The starting design is an antibody Fv that sits against helices and loops of a winged helix-turn-helix domain-containing protein from Alloprevotella. Every structure and outcome here is computed, and none has been confirmed by experiment.

Target sequence: MFTEKVGELAGKIWVALNENGKLTGKELKKYIKVRADKELYLGLGWLLREDKIDVTESDKEILVVLK

Starting design: VH: EVQLVESGGGLVQPGGSLRLSCAASGFTFSDYDMNWVRQAPGKGLEWVGEIKISAFKYTTHYAESVKGRFTISRDDSKNSLYLQMNSLKTEDTAVYYCAREIFFEDSSGDSYAYFDPWGQGTTVTVSS VL: DIVMTQTPLSLSVTPGQPASISCKSSQSLDNEEFPSFLNWVLQKPGQSPQRLIYEISNRFSGVPDRFSGSGSGTDFTLKISRVEAEDVGVYYCMQIGEVSTFGQGTKLEIK

Folding the sequences together gives this model.
């Protein structure tokens, strides 16, 4: 199901942040090797809904960190 | 000219250890994840493992066949990639290649990945 | 780990004739959960592997247009419209992911 797929992607994002500390959106895409921005943002939306991350934005770039 | 050159191959007995090196030139080595790939005599290519860049804390991933025995490392100040091989087995006999991993986005935001370049290889023989 | 299965493992072709190589993955490569990048790599006799096609169908610079790649999901194909003597070697499909894997290789020979 799409929900399960997005949840697993969110898990990969969480692991990436836990192992590396804060990462930019581009660094996250490269680390987890996602194909497109929509995949990244679906996973981030999941983690934001669960209150697991903070996202800040500057100059067309996001910075993501675990709470 | 982008170039990768492996070295350190040789003859070693089962249970022994060997350290391979891969020297990079012609590009900013620290920007790229790196991979080791091997090829046993008369056989196909087998991925060995990868190491990520400093921004990713040099995280490594390994094929199951080498996990716990092989360690990939890099020294960005020396433009060098390493493979430490311990507890070597006869089935580890192969030509070992290093390869640079390219990851890029096009103007539509779609991502792509491939290996380029590959080195010339260095031969490891594990034999009594 | 995603298993890549190539058929045939060996192919003998008269010059000027077409060749087709199949690559099947054990799970879909279109899956956003497990994004993987499908590539074709050529190893000519006595040489290191070299890039041929990235992301299913994109030829690298210097690769003749007689090479074409196609497919989706689990089924991918490399076609050579007219085999030439310089095309001999072993062709590998591979997927690049957290763990990368290669097919067994298809040896192309001229008969």
């Amino acid at each position: 199901m799409f929900t399960e797929k997005v949840g697993e992607l969110a898990g990969k994002i969480w692991v990436a942040l836990n192992e590396n500390g804060k990462l930019t959106g581009k660094e996250l895409k490269k680390y987890i090797k996602v194909r497109a921005d929509k995949e990244l943002y679906l996973g981030l939306g999941w983690l934001l809904r669960e209150d697991k991350i903070d996202v800040t934005e500057s100059d067309k770039e996001i910075l993501v960190v675990l709470k | 000219e982008v170039q990768l050159v492996e070295s350190g191959g040789g003859l070693v007995q089962p249970g022994g250890s060997l350290r391979l090196s891969c020297a990079a030139s012609g590009f900013t080595f620290s920007d790229y994840d790196m991979n080791w790939v091997r090829q046993a005599p008369g056989k196909g290519l087998e991925w060995v493992g990868e190491i990520k860049i400093s921004a990713f804390k040099y995280t490594t991933h390994y094929a199951e066949s080498v996990k716990g025995r092989f360690t990939i490392s890099r020294d960005d100040s020396k433009n060098s990639l390493y493979l430490q091989m311990n507890s070597l087995k006869t089935e580890d006999t192969a030509v070992y290649y290093c390869a640079r991993e390219i990851f890029f986005e096009d103007s539509s935001g779609d991502s792509y990945a491939y290996f380029d370049p590959w080195g010339q290889g260095t031969t490891v023989t594990v034999s009594s | 780990d995603i298993v890549m299965t190539q058929t045939p493992l060996s192919l003998s072709v008269t010059p000027g004739q077409p060749a087709s190589i199949s690559c099947k993955s054990s799970q879909s490569l279109d899956n956003e959960e497990f994004p993987s990048f499908l590539n074709w790599v050529l190893q000519k006799p006595g040489q290191s592997p070299q890039r041929l096609i990235y992301e299913i169908s994109n030829r690298f610079s210097g690769v003749p247009d007689r090479f074409s790649g196609s497919g989706s999901g689990t089924d991918f194909t490399l076609k050579i419209s007219r085999v030439e003597a310089e095309d001999v070697g072993v062709y590998y499909c591979m997927q690049i992911g957290e763990v990368s894997t290669f097919g067994q290789g298809t040896k192309l020979e001229i008969k």

Binder residues are marked HC (heavy chain) or LC (light chain) and numbered sequentially along each chain. HC Glu50 and HC Glu101 form salt bridges with target Lys33, while HC Glu105 pairs with target Lys29 and LC Glu55 with target Arg35. HC Phe56, HC Phe103 and LC Phe37 supply aromatic packing around these charges.

## Mutant 1: HC position 53

After substitution of HC isoleucine 53 to tryptophan, the binder is predicted to hold the target more loosely than the parent, meaning the best design so far. This CDR-H2 isoleucine only grazes target Lys30. The mutant cannot be placed reliably, so its contacts offer no explanation.

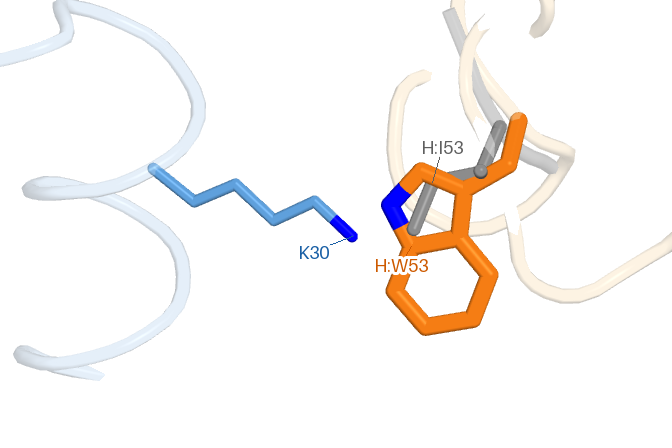
HC isoleucine 53 to tryptophan near target Lys30, with the old side chain gray, the new one orange and the target blue. Throughout, dashed lines are the polar contacts of just the one model drawn; the description keeps to bonds found in a majority of the models.

## Mutant 2: HC position 55

Changing HC alanine 55 to arginine in CDR-H2 favors predicted binding. Alanine only brushes target Asn20, Leu23 and Glu27. Arginine lies against target Glu27, forms a salt bridge with it and hydrogen-bonds to the backbone of target Lys22. Its length and positive charge probably engage partners that a methyl group cannot. This mutant becomes the parent.

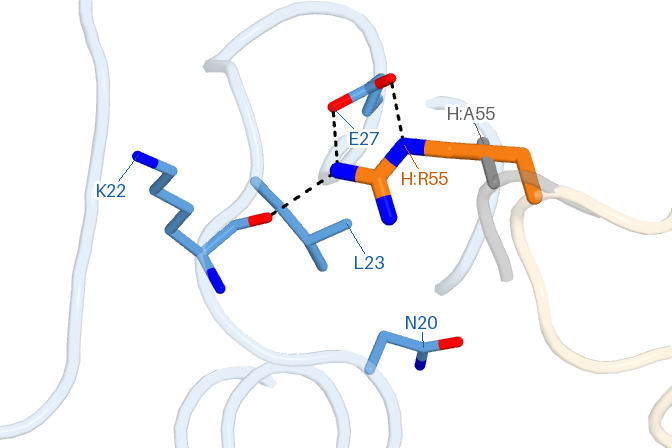
HC alanine 55 to arginine, with target Asn20, Lys22, Leu23 and Glu27.

## Mutant 3: HC position 56

HC phenylalanine 56 to methionine brings a large loss in predicted affinity. In the parent, this CDR-H2 ring rests against target Asn20, Leu23, Glu27, Lys30 and Tyr31. A flexible chain may replace that broad, flat surface poorly, though the mutant yields no dependable structure to check.

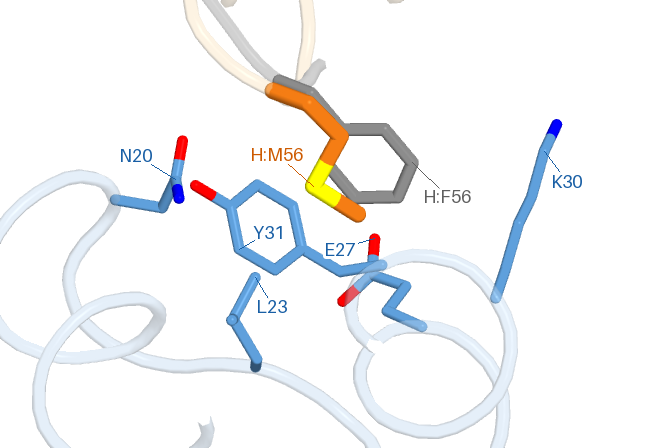
HC phenylalanine 56 to methionine, with target Asn20, Leu23, Glu27, Lys30 and Tyr31.

## Mutant 4: HC positions 52 and 56

If the binder takes on HC lysine 52 to tryptophan and HC phenylalanine 56 to tryptophan, its engagement is expected to be greatly impaired. Despite its like charge near target Lys33, HC Lys52 packs against target Tyr31 and hydrogen-bonds to its backbone. Two bulky rings may crowd this patch, but the mutant's placement is uncertain and neither substitution can be blamed alone.

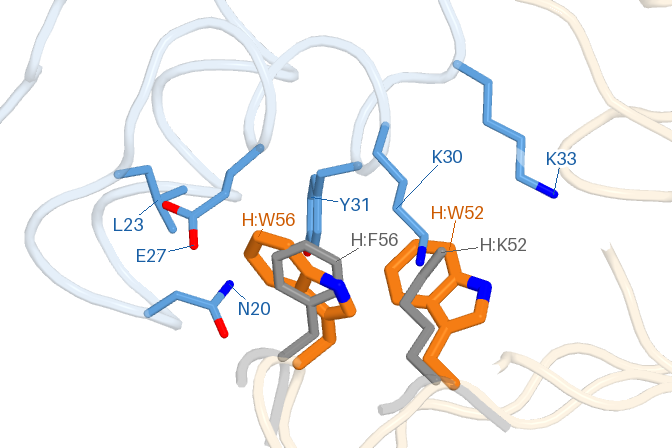
HC lysine 52 and phenylalanine 56, each to tryptophan, with target residues including Glu27, Tyr31 and Lys33.

## Mutant 5: HC position 31

According to the prediction, the HC aspartate 31 to asparagine mutant binds about as well as the parent. A backbone hydrogen bond from this CDR-H1 position to target Lys30 fades to a glancing contact, and HC Arg55 loses its packing against target Glu27. Neither contact appears decisive, and the aspartate stays.

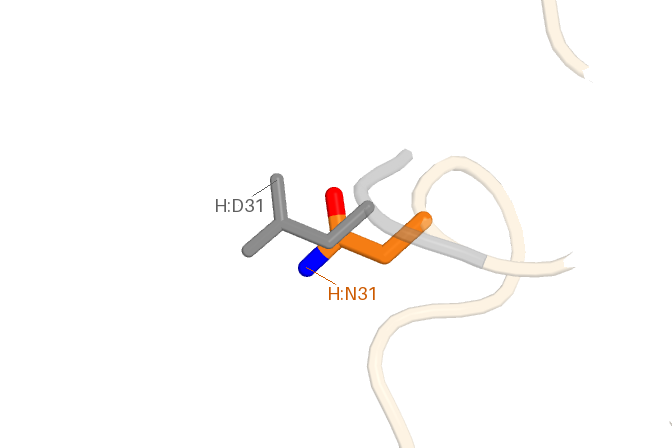
HC aspartate 31 to asparagine, with no target residue near enough to draw.

## Mutant 6: HC position 56

After HC phenylalanine 56 to valine, the modelled binder grips the target more loosely than the parent. Valine still meets target Asn20 and Tyr31 but gives up Leu23, Glu27 and Lys30. HC Lys52 loses its hydrogen bond to the target Tyr31 backbone, while HC Lys57 gains one to the target Glu19 backbone. Like methionine, valine seems unable to stand in for the ring.

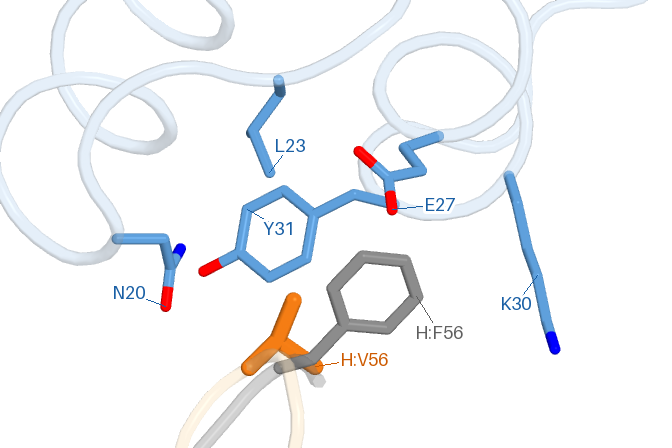
HC phenylalanine 56 to valine, with target Asn20, Leu23, Glu27, Lys30 and Tyr31.

## Mutant 7: HC position 50

Changing HC glutamate 50 to aspartate in CDR-H2 disfavors predicted binding. The salt bridge to target Lys33 disappears, and no stable contact replaces it. Aspartate keeps the charge but is one methylene shorter, which suggests that reach matters here.

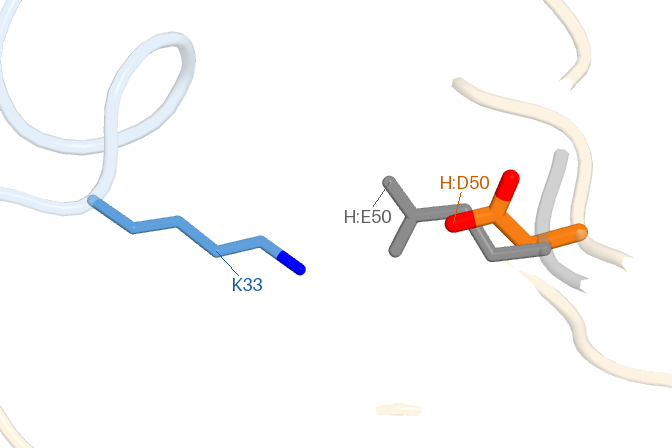
HC glutamate 50 to aspartate, with target Lys33.

## Mutant 8: LC positions 33 and 37

LC glutamate 33 to tyrosine with LC phenylalanine 37 to tryptophan gives a loss in predicted affinity. Both lie in CDR-L1. The glutamate sits against the like-charged target Glu8, whereas tyrosine contacts target Phe2, Lys5 and Leu42. Tryptophan keeps the phenylalanine's partners, target Lys33 and Arg35.

Elsewhere, HC Arg55 trades packing against target Glu27 for a hydrogen bond to the target Asn20 backbone, and HC Glu105 reaches target Lys26. These plausible contacts do not explain the loss or show which substitution causes it.

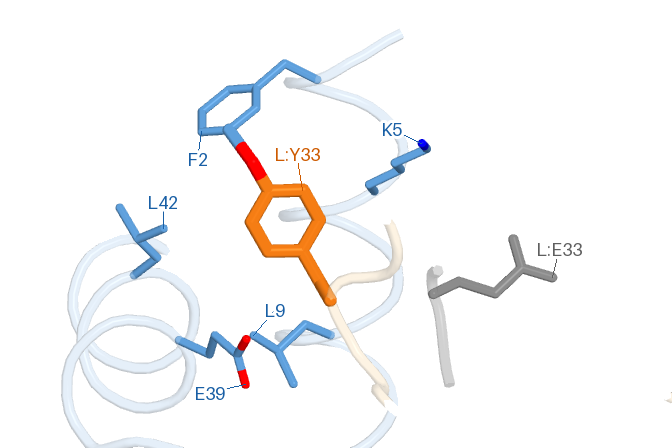
LC glutamate 33 to tyrosine, with the parent overlaid on the new pose beside target Phe2, Lys5, Leu9, Glu39 and Leu42.

## Mutant 9: HC positions 109 and 111

If CDR-H3 takes on HC glycine 109 to histidine and HC serine 111 to isoleucine, predicted engagement is severely impaired. Histidine loses the glycine's backbone hydrogen bond to target Lys29 and only skims target Arg35, Ala36 and Asp37. Isoleucine keeps the packing and backbone bond with target Arg35 but lacks the hydroxyl that bonds to the target Val34 backbone.

HC Glu105 also stops packing against target Lys29, and LC Leu29 loses its backbone bond to target Arg35. The broken hydrogen bonds probably contribute, but the two substitutions are not tested separately.

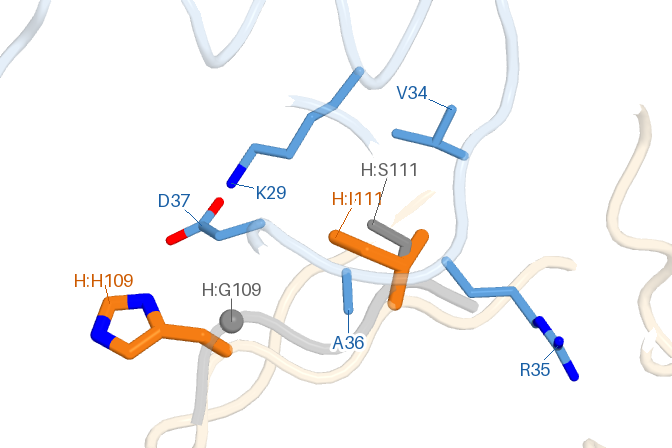
HC glycine 109 to histidine and serine 111 to isoleucine, with target Lys29 and Val34 through Asp37.

## Mutant 10: LC position 97

The prediction has the LC glycine 97 to phenylalanine mutant binding worse than the parent. This CDR-L3 position keeps its backbone hydrogen bond to target Lys33, and the ring adds no new contact. The contacts leave the decline unexplained.

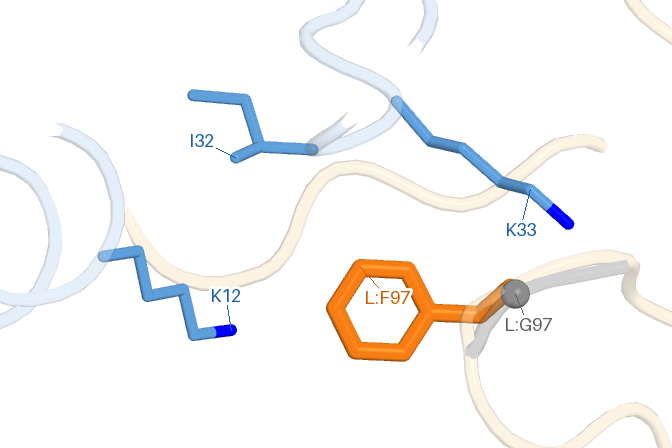
LC glycine 97 to phenylalanine, with target Lys12, Ile32 and Lys33.

## Mutant 11: HC position 113

After HC alanine 113 to phenylalanine, the binder is predicted to hold the target more tightly than the parent. The CDR-H3 alanine has no lasting target contact, while the ring lies against target Lys30 and Lys33, probably using the hydrocarbon stems of these lysines.

HC Phe103 and HC Glu105 gain packing against target Lys26, and target Lys33 gains contact with LC Ile96 while losing its bond to the LC Gly97 backbone. HC Phe113 joins HC Arg55 in the new parent.

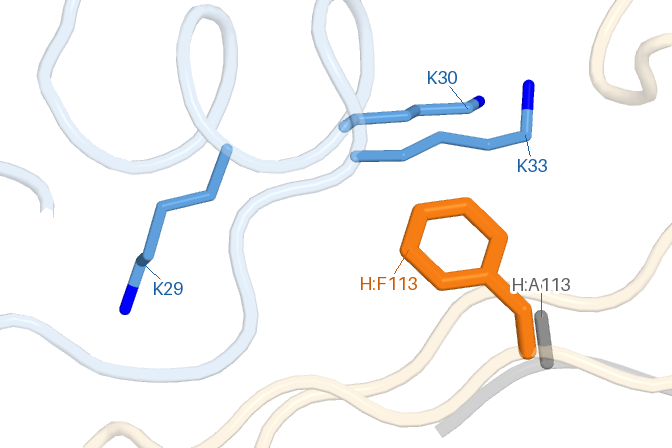
HC alanine 113 to phenylalanine, with target Lys29, Lys30 and Lys33.

## Mutant 12: HC position 109

Changing HC glycine 109 to tyrosine in CDR-H3 has a roughly neutral influence on predicted binding. The backbone hydrogen bond to target Lys29 survives, although HC Glu105 no longer packs against that lysine. Bulk alone at this position therefore seems unlikely to explain mutant 9. The parent keeps glycine.

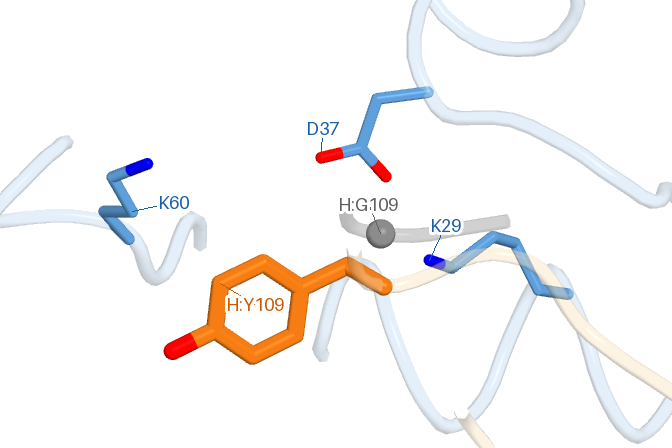
HC glycine 109 to tyrosine, with target Lys29, Asp37 and Lys60.

## Mutant 13: LC position 34

LC phenylalanine 34 to histidine leaves predicted affinity about level. This CDR-L1 ring touches target Lys12 in the starting design but has no persistent contact in the current parent. Histidine makes none either, which fits the outcome, and it is not carried forward.

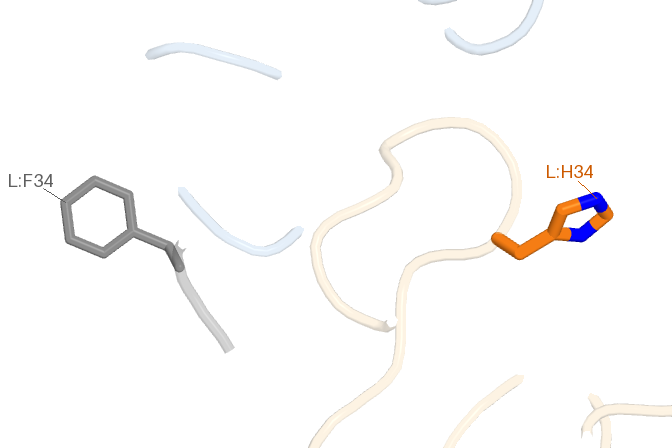
LC phenylalanine 34 to histidine, with the parent overlaid on the new pose and no target residue near enough to draw.

## Mutant 14: HC position 108

If the binder takes on HC serine 108 to tyrosine, its engagement is expected to stay much the same. The CDR-H3 serine only grazes target Asp37, and tyrosine finds no steady partner, so the position appears peripheral. The serine stays.

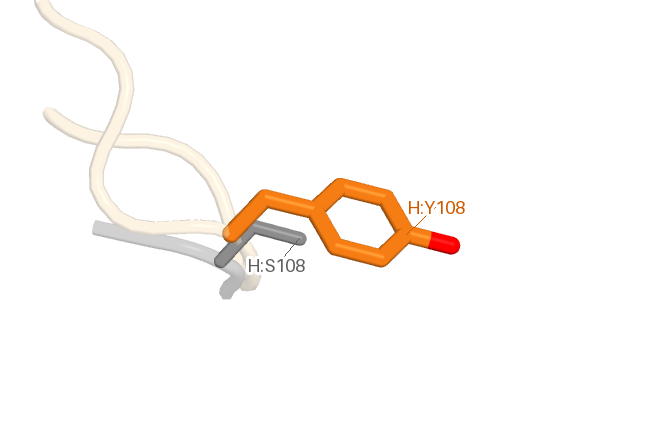
HC serine 108 to tyrosine, with no target residue close enough to show.

## Mutant 15: LC positions 32 and 33

According to the prediction, the mutant with LC glutamate 32 to isoleucine and LC glutamate 33 to glycine binds far better than the parent. Neither CDR-L1 glutamate has a stable contact in the parent, and in the starting design they lie near target Glu39 and Glu8, respectively. Isoleucine now settles against target Phe2, Lys5, Val6 and Glu39, while glycine lightly touches target Lys5, Glu8, Leu9 and Lys12.

LC Phe34 gains contact with target Glu8, and the backbones of HC Gly109 and target Asp37 form a hydrogen bond, though HC Glu105 loses packing against target Lys29. Removing two negative charges may let the loop approach and cover a hydrophobic patch. Neither substitution is isolated, and both are kept.

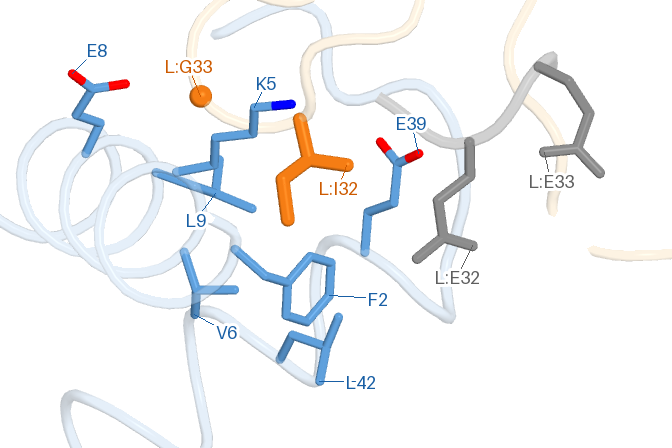
LC glutamate 32 to isoleucine and glutamate 33 to glycine, with the parent overlaid on the new pose beside target residues including Phe2, Lys5, Val6, Glu8 and Glu39.

## What the predictions favor

The best design is mutant 15, carrying HC Arg55, HC Phe113, LC Ile32 and LC Gly33. It is predicted to bind far better than the starting design, and its interface is modelled with confidence.

Final design: VH: EVQLVESGGGLVQPGGSLRLSCAASGFTFSDYDMNWVRQAPGKGLEWVGEIKISRFKYTTHYAESVKGRFTISRDDSKNSLYLQMNSLKTEDTAVYYCAREIFFEDSSGDSYFYFDPWGQGTTVTVSS VL: DIVMTQTPLSLSVTPGQPASISCKSSQSLDNIGFPSFLNWVLQKPGQSPQRLIYEISNRFSGVPDRFSGSGSGTDFTLKISRVEAEDVGVYYCMQIGEVSTFGQGTKLEIK

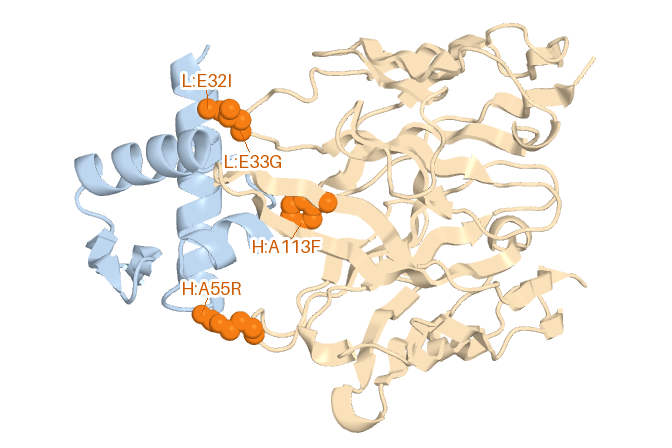
The final complex, with the target pale blue, the binder pale orange and side chains that differ from the start as orange spheres.

The predictions favor meeting the target's basic stretch with both acids and aromatic rings. HC Glu50, HC Glu101, HC Glu105 and LC Glu55 pair with its charges, while HC Phe103, HC Phe113 and LC Phe37 pack along it and HC Ser111 bonds to its backbone. Around target Glu27 and Tyr31, they favor a long positive side chain at HC 55 and phenylalanine at HC 56. Near target Phe2 and Val6, they favor a hydrophobic LC 32 paired with a small, uncharged LC 33 over two glutamates.

They disfavor shortening HC Glu50, replacing HC Phe56 and putting large rings at HC 53 or LC 97, as well as the paired substitutions of mutants 4, 8 and 9. Tyrosine at HC 108 or HC 109 brings no predicted benefit, so added bulk seems best spent where it can reach a suitable partner.